The target was a thiamine-binding protein domain-containing protein from Kickxellaceae.

Target sequence, possibly a single domain of the protein: MYVSGEIQIVPIGADVSFTRYIAKVKTILDASGLQHTMHDSGTNFQGDFALVTRVTEECMQSVMDNGAPRVLCYLKLGARTDKEYAKELPAAEKVKKYLDQQQQEQ

Starting nanobody (VHH), numbered sequentially along the chain: QVQLQESGGGLVQAGGSLRLSCAASGSSYSIITEGWYRQAPGKEREFVAGIYRDDLISYADSVKGRFTISRDNDTVYLQMNSLKPEDTAVYYCAALGKSKSGTKTLELYWGQGTQVTVSS

In silico complex, binder last:
């Protein structure tokens, strides 16, 4: 099942830098092949459910491996059957398409 | 440290095939996942394929059905069939590894890259 959503990983009971945990999560996401965008409140993603589940487990385990005695995970998932998820265009293609559309409307 | 060495790149005509290899070496590490990325001139590095130690496999949509990732011991292969000019890029092997000794540091290791050129 192809899904989209957001994941937020929160270390509990650790005094270590939050930045260190986020760096590990980013590394895992980069290695997974999930389409993802990290932002201030979590990470948006889309991909196969089995891959999302594996990545979620790895992210949670990484936080505990780095010294947090507890981890809290907020995972929001969505799926749909009425159309396919849009493939992300390369950034340059998206900008060009947007600009071309603006010229046509003016 | 994990050292990754790619091989198998080259020049091929459209519709042809290449097989890339990535040999991992290094002591005191545990590999979680291995994979291939590529970077065409003027573009960002993009994911191509990955394989977990528990055999979960992931492909980029652009290569599904044409590329096959596999593993034999410490070597990961990428079989690339039905190659297109847009597959032209430097292909990088990558490994997510955890040190077995000292601090269990999680690191993403990269090879030096191998050039794949697909002519029309």
């Amino acid at each position: 099942m192809y899904v989209s959503g957001e994941i937020q990983i929160v270390p509990i009971g650790a005094d270590v830098s939050f930045t260190r945990y986020i760096a590990k999560v980013k590394t895992i996401l980069d290695a997974s092949g999930l389409q993802h965008t990290m932002h201030d409140s979590g990470t948006n993603f889309q991909g196969d459910f089995a891959l999302v589940t594996r990545v979620t487990e790895e992210c949670m385990q990484s936080v505990m491996d780095n010294g947090a005695p507890r981890v809290l995970c907020y995972l929001k998932l969505g799926a749909r059957t009425d159309k396919e998820y849009a493939k992300e265009l390369p950034a340059a293609e998206k900008v060009k398409k947007y600009l071309d559309q603006q010229q046509q409307e003016q | 440290q994990v050292q990754l060495q790619e091989s198998g790149g080259g020049l091929v005509q459209a519709g042809g095939s290449l097989r890339l290899s990535c040999a991992a070496s290094g002591s005191s590490y545990s590999i979680i996942t291995e994979g291939w990325y590529r970077q065409a001139p003027g573009k960002e590095r993009e994911f191509v394929a990955g394989i977990y130690r528990d055999d979960l496999i992931s492909y980029a949509d652009s290569v599904k059905g044409r590329f096959t990732i596999s593993r034999d011991n410490d070597t990961v292969y990428l079989q690339m069939n039905s190659l297109k000019p847009e597959d032209t890029a430097v292909y990088y092997c990558a490994a997510l590894g955890k040190s077995k000794s000292g601090t269990k540091t999680l690191e993403l290791y990269w090879g030096q890259g191998t050039q794949v050129t697909v002519s029309s």

All structures and all shifts in binding described here came from computation, and none was measured.

With T105P adopted, the nanobody was predicted to hold the target about as tightly as the starting design did. Its Thr105, in CDR3, only grazed the target's Lys24, and proline did the same. With so little contact at stake, the lost hydroxyl and stiffer backbone apparently mattered little. The starting design remained the current lead.

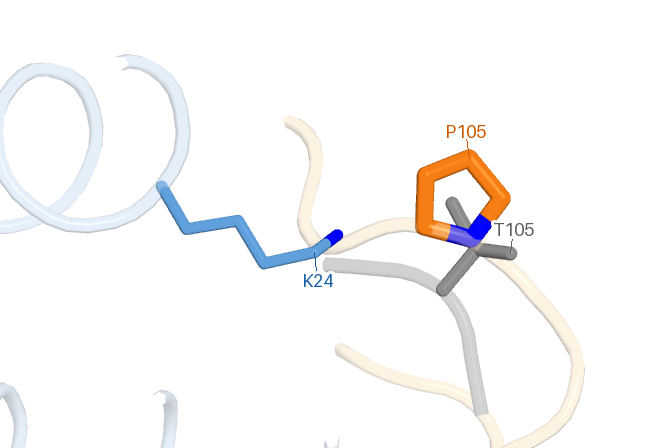
T105P beside the target's Lys24, with the old side chain in gray, the new one in orange and the target in blue. Each close-up shows one of several predicted models, with close polar atoms joined by dashes; the description keeps to bonds found in a majority of the models.

Had Y52N/D54R/L56Y been made, binding would probably have been severely compromised. In the lead's CDR2, Tyr52 lay against the target's Leu51 and Arg54, Asp54 formed a salt bridge with that arginine, and Leu56 covered the target's Ala50, Leu51 and Arg54. The mutant could not be placed reliably on the target. Losing an aromatic ring, facing arginine with arginine and enlarging the leucine were all plausible causes, which this mutant could not separate.

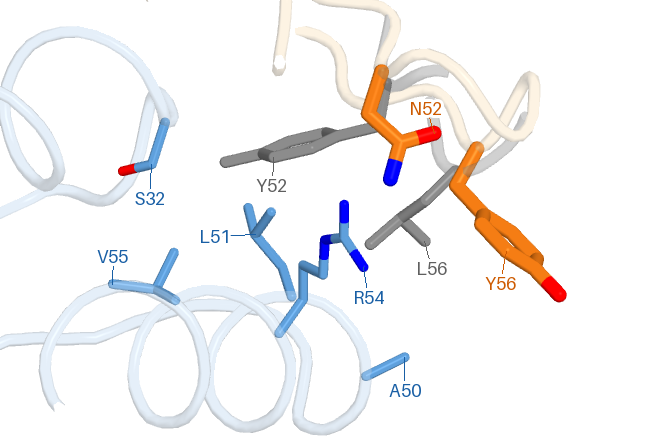
L56Y and Y52N, with the mutant laid onto the earlier design's pose, near the target's Ser32, Ala50, Leu51, Arg54 and Val55.

In the S58N mutant, predicted recognition of the target improved over the current lead. Ser58, in the binder's CDR2, had made only glancing contact with the target's Ser32 and Leu51. Asparagine hydrogen-bonded to the backbone of the target's Ser32 and Gly33 and rested against Leu51. Its longer side chain probably brought an amide within reach of backbone groups where a helix gives way to a loop. This mutant became the lead.

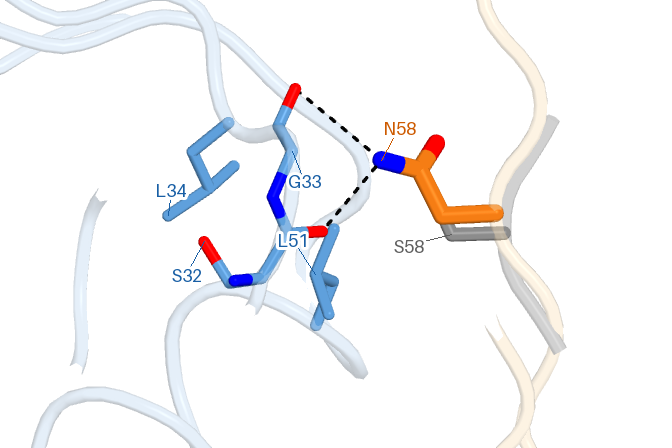
S58N with the target's Ser32, Gly33, Leu34 and Leu51.

The thing to know about D54E/N58E was that it greatly weakened the predicted interaction. The changes replaced the binder's Asp54, salt-bridged to the target's Arg54, and Asn58, bonded to the backbone of the target's Ser32 and Gly33. No trustworthy complex emerged. Glutamate kept the charge at 54 but altered its reach, while at 58 it removed a hydrogen-bond donor and put a charge beside the target's Leu51. Either could have been responsible.

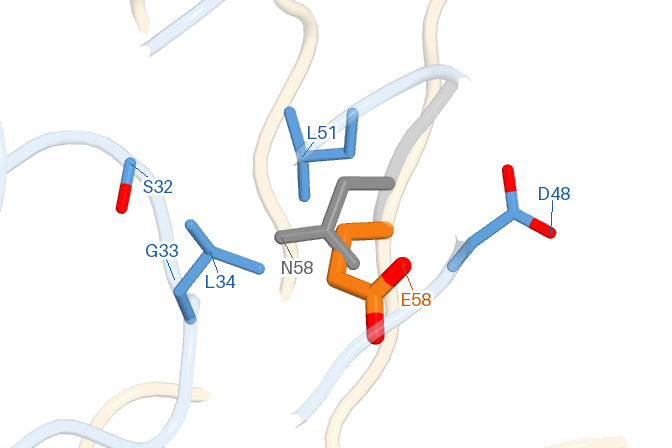
N58E among the target's Ser32, Gly33, Leu34, Asp48 and Leu51.

There was reason to expect that Y52F/G102P made binding neither stronger nor weaker. Phe52 kept the tyrosine's contacts with the target's Leu51 and Arg54 and added Ser32, while CDR3 position 102 had no lasting contact as glycine or proline. Elsewhere, the binder's Thr33 met the target's Ala31, and its Lys104 paired with the target's Asp65. These additions brought no clear predicted gain, and the lead stayed as it was.

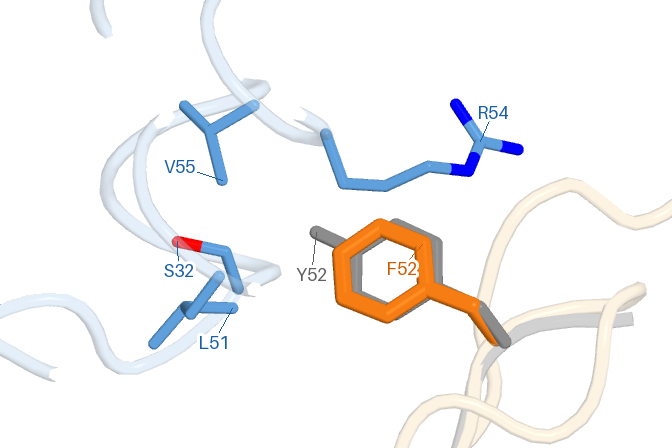
Y52F, with the old binder laid onto the new pose, near the target's Ser32, Leu51, Arg54 and Val55.

Were Y52D/L106W adopted, the target was expected to be held far more weakly. The lead's Tyr52 covered the target's Leu51 and Arg54, and its CDR3 residue Leu106 lay against the target's Lys24 and Ile28, with a backbone hydrogen bond to Lys24. The mutant had no dependable binding pose. Aspartate may have been a poor substitute for a ring next to leucine, or tryptophan too bulky at 106, or both.

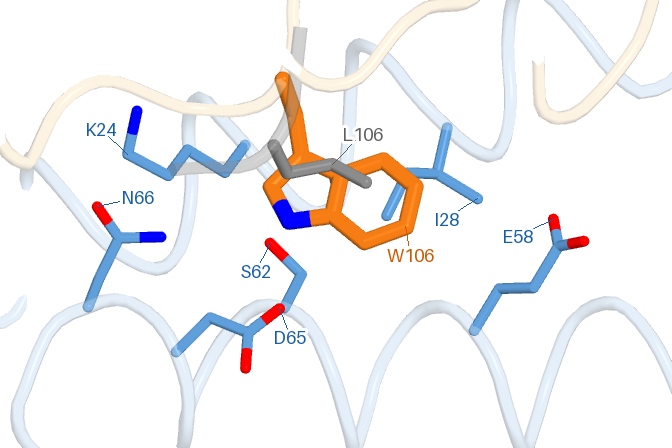
L106W with the target's Lys24, Ile28, Glu58, Ser62, Asp65 and Asn66.

Had Y52F been made alone, binding would probably have been essentially untouched. Phenylalanine again added the target's Ser32 to the Leu51 and Arg54 contacts. The binder's Thr33 gained contact with the target's Ala31, while its Leu106 lost the backbone hydrogen bond to the target's Lys24. The tyrosine hydroxyl therefore seemed dispensable, with the ring doing the useful work. The lead kept Tyr52.

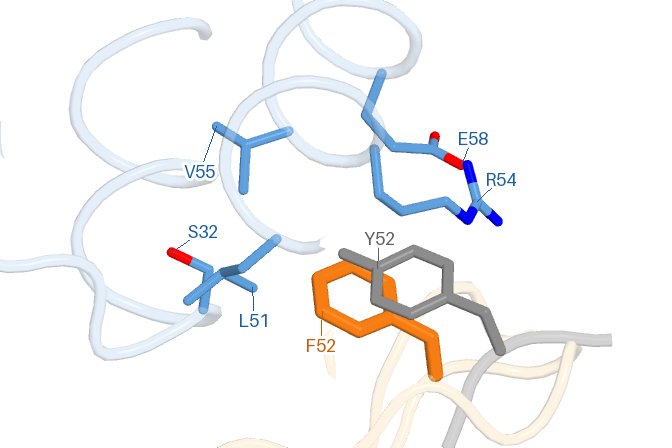
Y52F beside the target's Ser32, Leu51, Arg54, Val55 and Glu58.

In the Y52V/L56I/T105E mutant, predicted recognition was much poorer than in the current lead. Val52 touched the target's Ser32 and Arg54 but no longer Leu51, Ile56 retained the leucine's partners, and Glu105 turned a marginal contact with the target's Lys24 into a salt bridge. The CDR2 charges also rearranged: the binder's Asp54 released the target's Arg54, its Asp55 took over, and its Arg53 paired with the target's Glu58. The new salt bridges did not rescue the mutant. Losing the ring over Leu51 was a plausible cause, though it was not isolated.

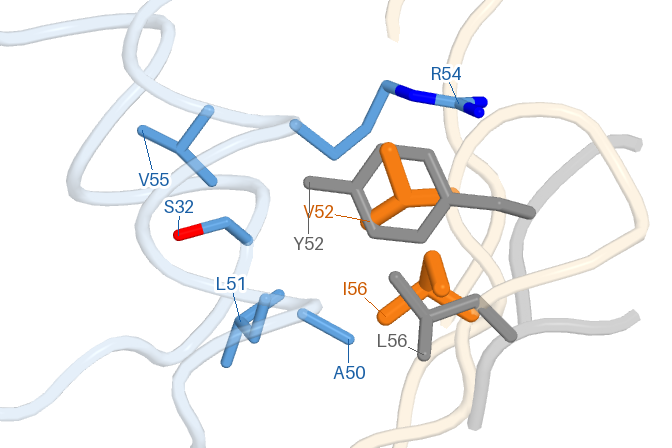
Y52V and L56I with the target's Ser32, Ala50, Leu51, Arg54 and Val55.

The main point about L56K was that it sharply weakened the modelled interaction. The binder's Leu56 had covered the target's Ala50, Leu51 and Arg54, and with lysine there the complex could not be modelled with confidence. This change alone was enough, probably because it put a positive charge on a largely nonpolar patch and next to an arginine.

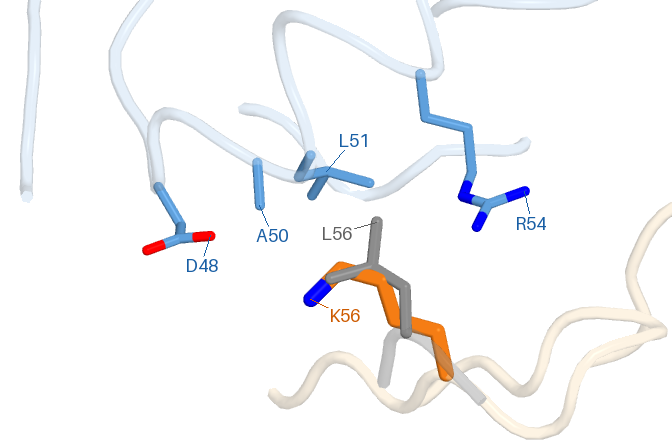
L56K near the target's Asp48, Ala50, Leu51 and Arg54.

There was reason to expect that T105S left binding about where it was. Serine, like threonine and proline, merely brushed the target's Lys24. These uncharged residues seemed interchangeable at this peripheral CDR3 position, and the lead was unchanged.

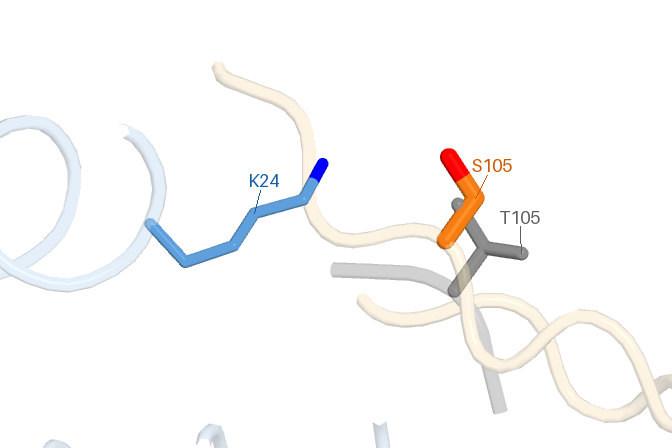
T105S beside the target's Lys24.

With T33W/Y52W/N58E adopted, the predicted hold on the target was far weaker. The lead's Thr33, in CDR1, had only skimmed the target's Ala31, its Tyr52 had lain against Leu51 and Arg54, and its Asn58 had bonded to the backbone of Ser32 and Gly33. No reliable placement was found for the mutant. The tryptophans might have crowded the interface together. Glu58 had now appeared in the binder twice with a large predicted loss, which made it suspect, although it was never tested alone.

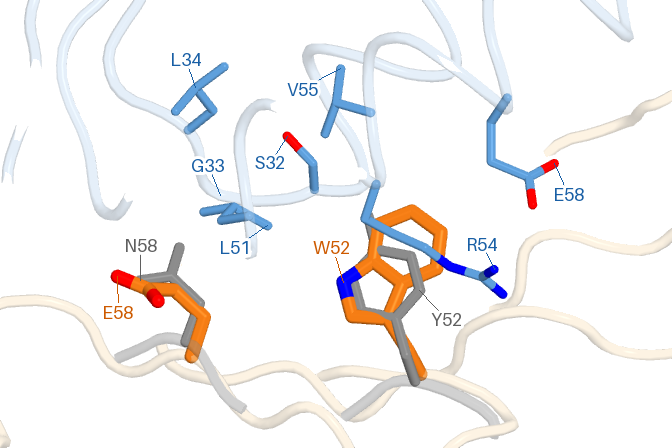
Y52W and N58E with the target's Ser32, Gly33, Leu34, Leu51, Arg54, Val55 and Glu58.

Had Y29F/Y52F/E107Y been made, binding would probably have been little affected. Binder positions 29, in CDR1, and 107, in CDR3, had no persistent target contact before or after. Phe52 again met the target's Ser32, Leu51 and Arg54. The binder's Thr33 reached the target's Ala31 and its Asp54 lay closer against Arg54, while its Leu106 lost the backbone bond to Lys24. The mutant thus resembled Y52F alone and was not carried forward.

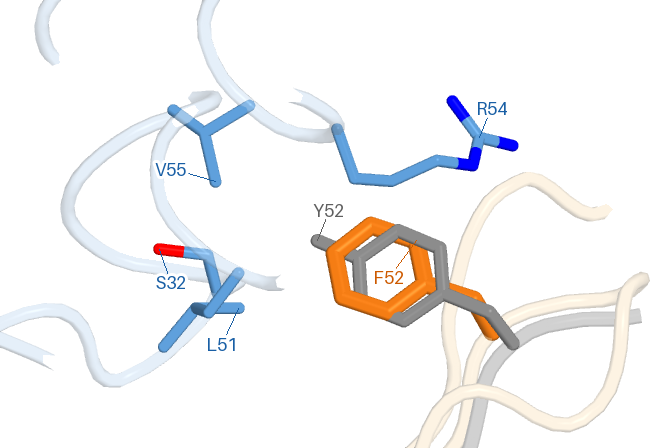
Y52F with the target's Ser32, Leu51, Arg54 and Val55.

In the D54Y mutant, predicted recognition fell far below that of the current lead. The change removed the carboxylate that paired the binder's Asp54 with the target's Arg54, and no convincing pose remained. Tyrosine can stack against arginine, but here it apparently could not replace a short acidic side chain. Lost charge and added bulk may both have contributed.

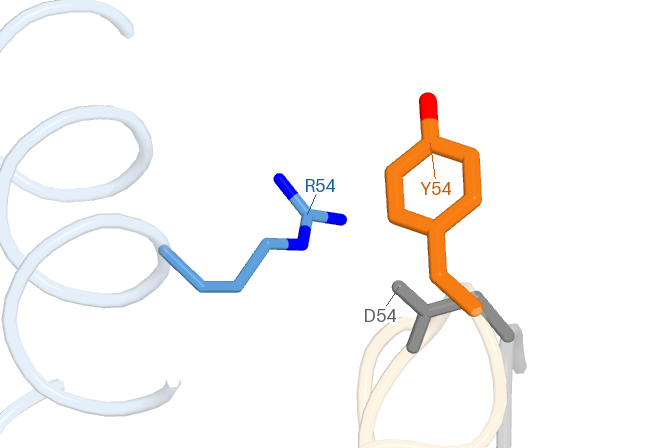
D54Y beside the target's Arg54.

The thing to know about R53D/L106I was that it strengthened the predicted interaction. The binder's Arg53, in CDR2, had no stable target contact, whereas Asp53 formed a salt bridge with the target's Arg54 alongside the binder's Asp54. Ile106 preserved the leucine's contacts with the target's Lys24 and Ile28, including the backbone hydrogen bond, and the binder's Lys98 gained a salt bridge to the target's Glu58. Reversing a positive charge near the target's arginine was the likelier explanation, but neither change was tested separately. Both entered the new lead.

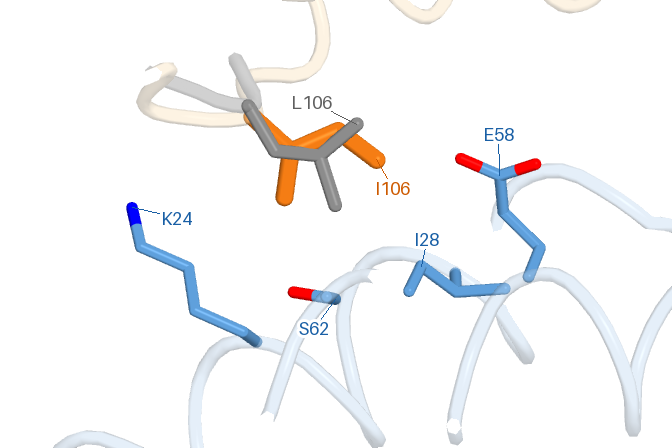
L106I with the target's Lys24, Ile28, Glu58 and Ser62.

There was reason to expect that T33I/Y52W/T105D made binding stronger. Ile33 settled against the target's Ala31 and Ser32, where threonine had scarcely reached Ala31. Trp52 kept the target's Leu51 and Arg54 and extended to Ser32 and Val55, and Asp105 replaced a faint contact with the target's Lys24 with a salt bridge. Broader nonpolar coverage and a matched charge could each have helped, so none earned sole credit. The result also suggested that Trp52 had not by itself caused the loss in T33W/Y52W/N58E. This mutant became the lead.

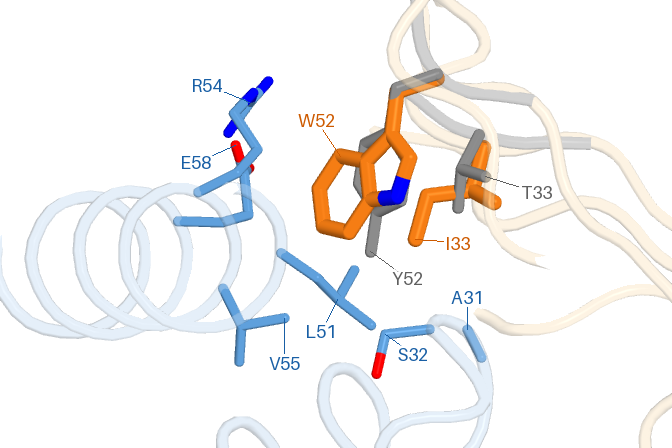
Y52W and T33I with the target's Ala31, Ser32, Leu51, Arg54, Val55 and Glu58.

Were W52Q adopted, the target was predicted to be held much more weakly. Tryptophan had covered the target's Ser32, Leu51, Arg54 and Val55, but glutamine only grazed Leu51, Arg54, Val55 and Glu58. The binder also lost the Asp54 salt bridge to Arg54, the Leu56 contact with Leu51 and the hydrogen bond from framework Tyr37 to the Ala31 backbone, although its Asn58 regained a bond to the Gly33 backbone. The ring therefore seemed both to cover the target and to support neighbouring contacts.

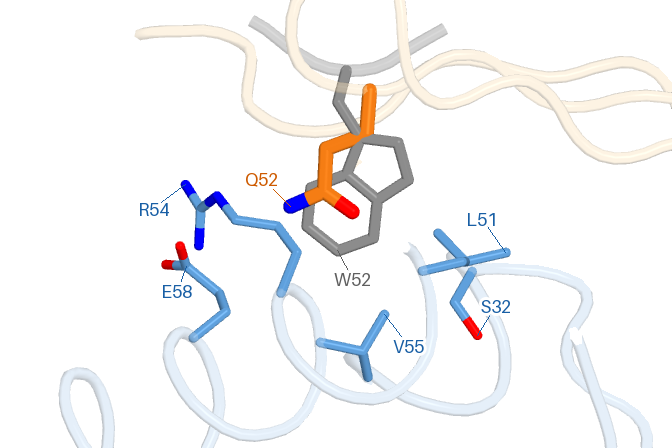
W52Q near the target's Ser32, Leu51, Arg54, Val55 and Glu58.

Had the CDR3 changes L96V/K98Y/L108F been made, binding would probably have been compromised. Val96 kept the target's Ala31 but lost Ile28. Tyr98 exchanged salt bridges with the target's Glu58 and Asp65 for a hydrogen bond to Glu58 and contact with Glu58 and Ser62. Phe108 lay against the target's Thr27, Asp30 and Ala31, where leucine had made little contact. The binder's Trp52 reached the target's Glu58, but its Ile33 lost Ser32 and its Ile106 lost the backbone bond to Lys24. The added aromatic contacts apparently did not repay these losses, and the lead was retained.

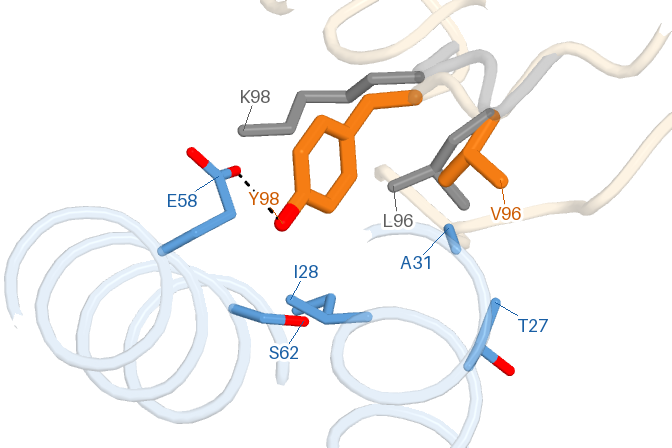
K98Y and L96V, with the old binder laid onto the new pose, near the target's Thr27, Ile28, Ala31, Glu58 and Ser62.

The best design overall carried T33I/Y52W/R53D/S58N/T105D/L106I. It had a confidently modelled interface and was predicted to bind far better than the starting nanobody.

Final sequence: QVQLQESGGGLVQAGGSLRLSCAASGSSYSIIIEGWYRQAPGKEREFVAGIWDDDLINYADSVKGRFTISRDNDTVYLQMNSLKPEDTAVYYCAALGKSKSGTKDIELYWGQGTQVTVSS

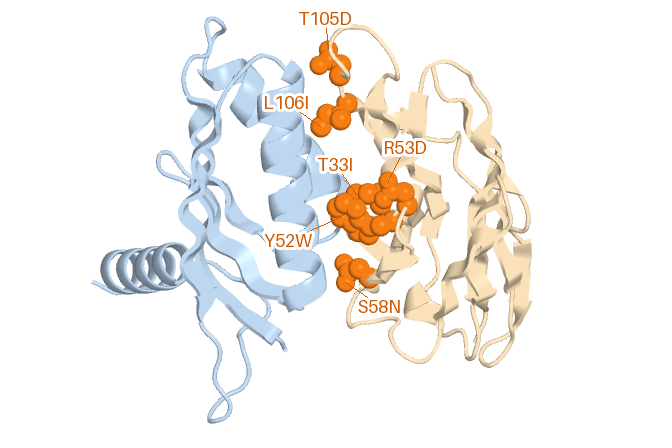
The whole final complex, with the target in pale blue, the binder in pale orange and the side chains that differ from the start as orange spheres.

The predictions favored a binder whose CDR2 covered the target's Leu51 and Arg54. That meant an aromatic ring at 52, leucine at 56 and aspartate at 54, with a further aspartate at 53 in the best design. Tyrosine and phenylalanine were equivalent at 52, and tryptophan reached furthest. Asparagine at 58, bonded to the target's backbone around Ser32, gave the only predicted gain traceable to a single change.

Around that core, the best design placed aliphatic side chains at 33, 96 and 106 against the target's helix from Lys24 to Ser32. Its Lys98 faced the target's Glu58 and Asp65, and its Asp105 faced Lys24, though these preferences rested on combined changes. Framework Tyr37 and Phe47 met the target between Asp30 and Gly33 and were never varied, while changes at 29, 102 and 107 seemed to offer little.

The predictions argued most directly against glutamine at binder position 52, tyrosine at 54 and lysine at 56. Every mutant with a nonaromatic residue at 52 or glutamate at 58 fared much worse, and tryptophan at 33 or 106 appeared only in combinations with large predicted losses. New contacts elsewhere did not compensate for disturbing the CDR2 core.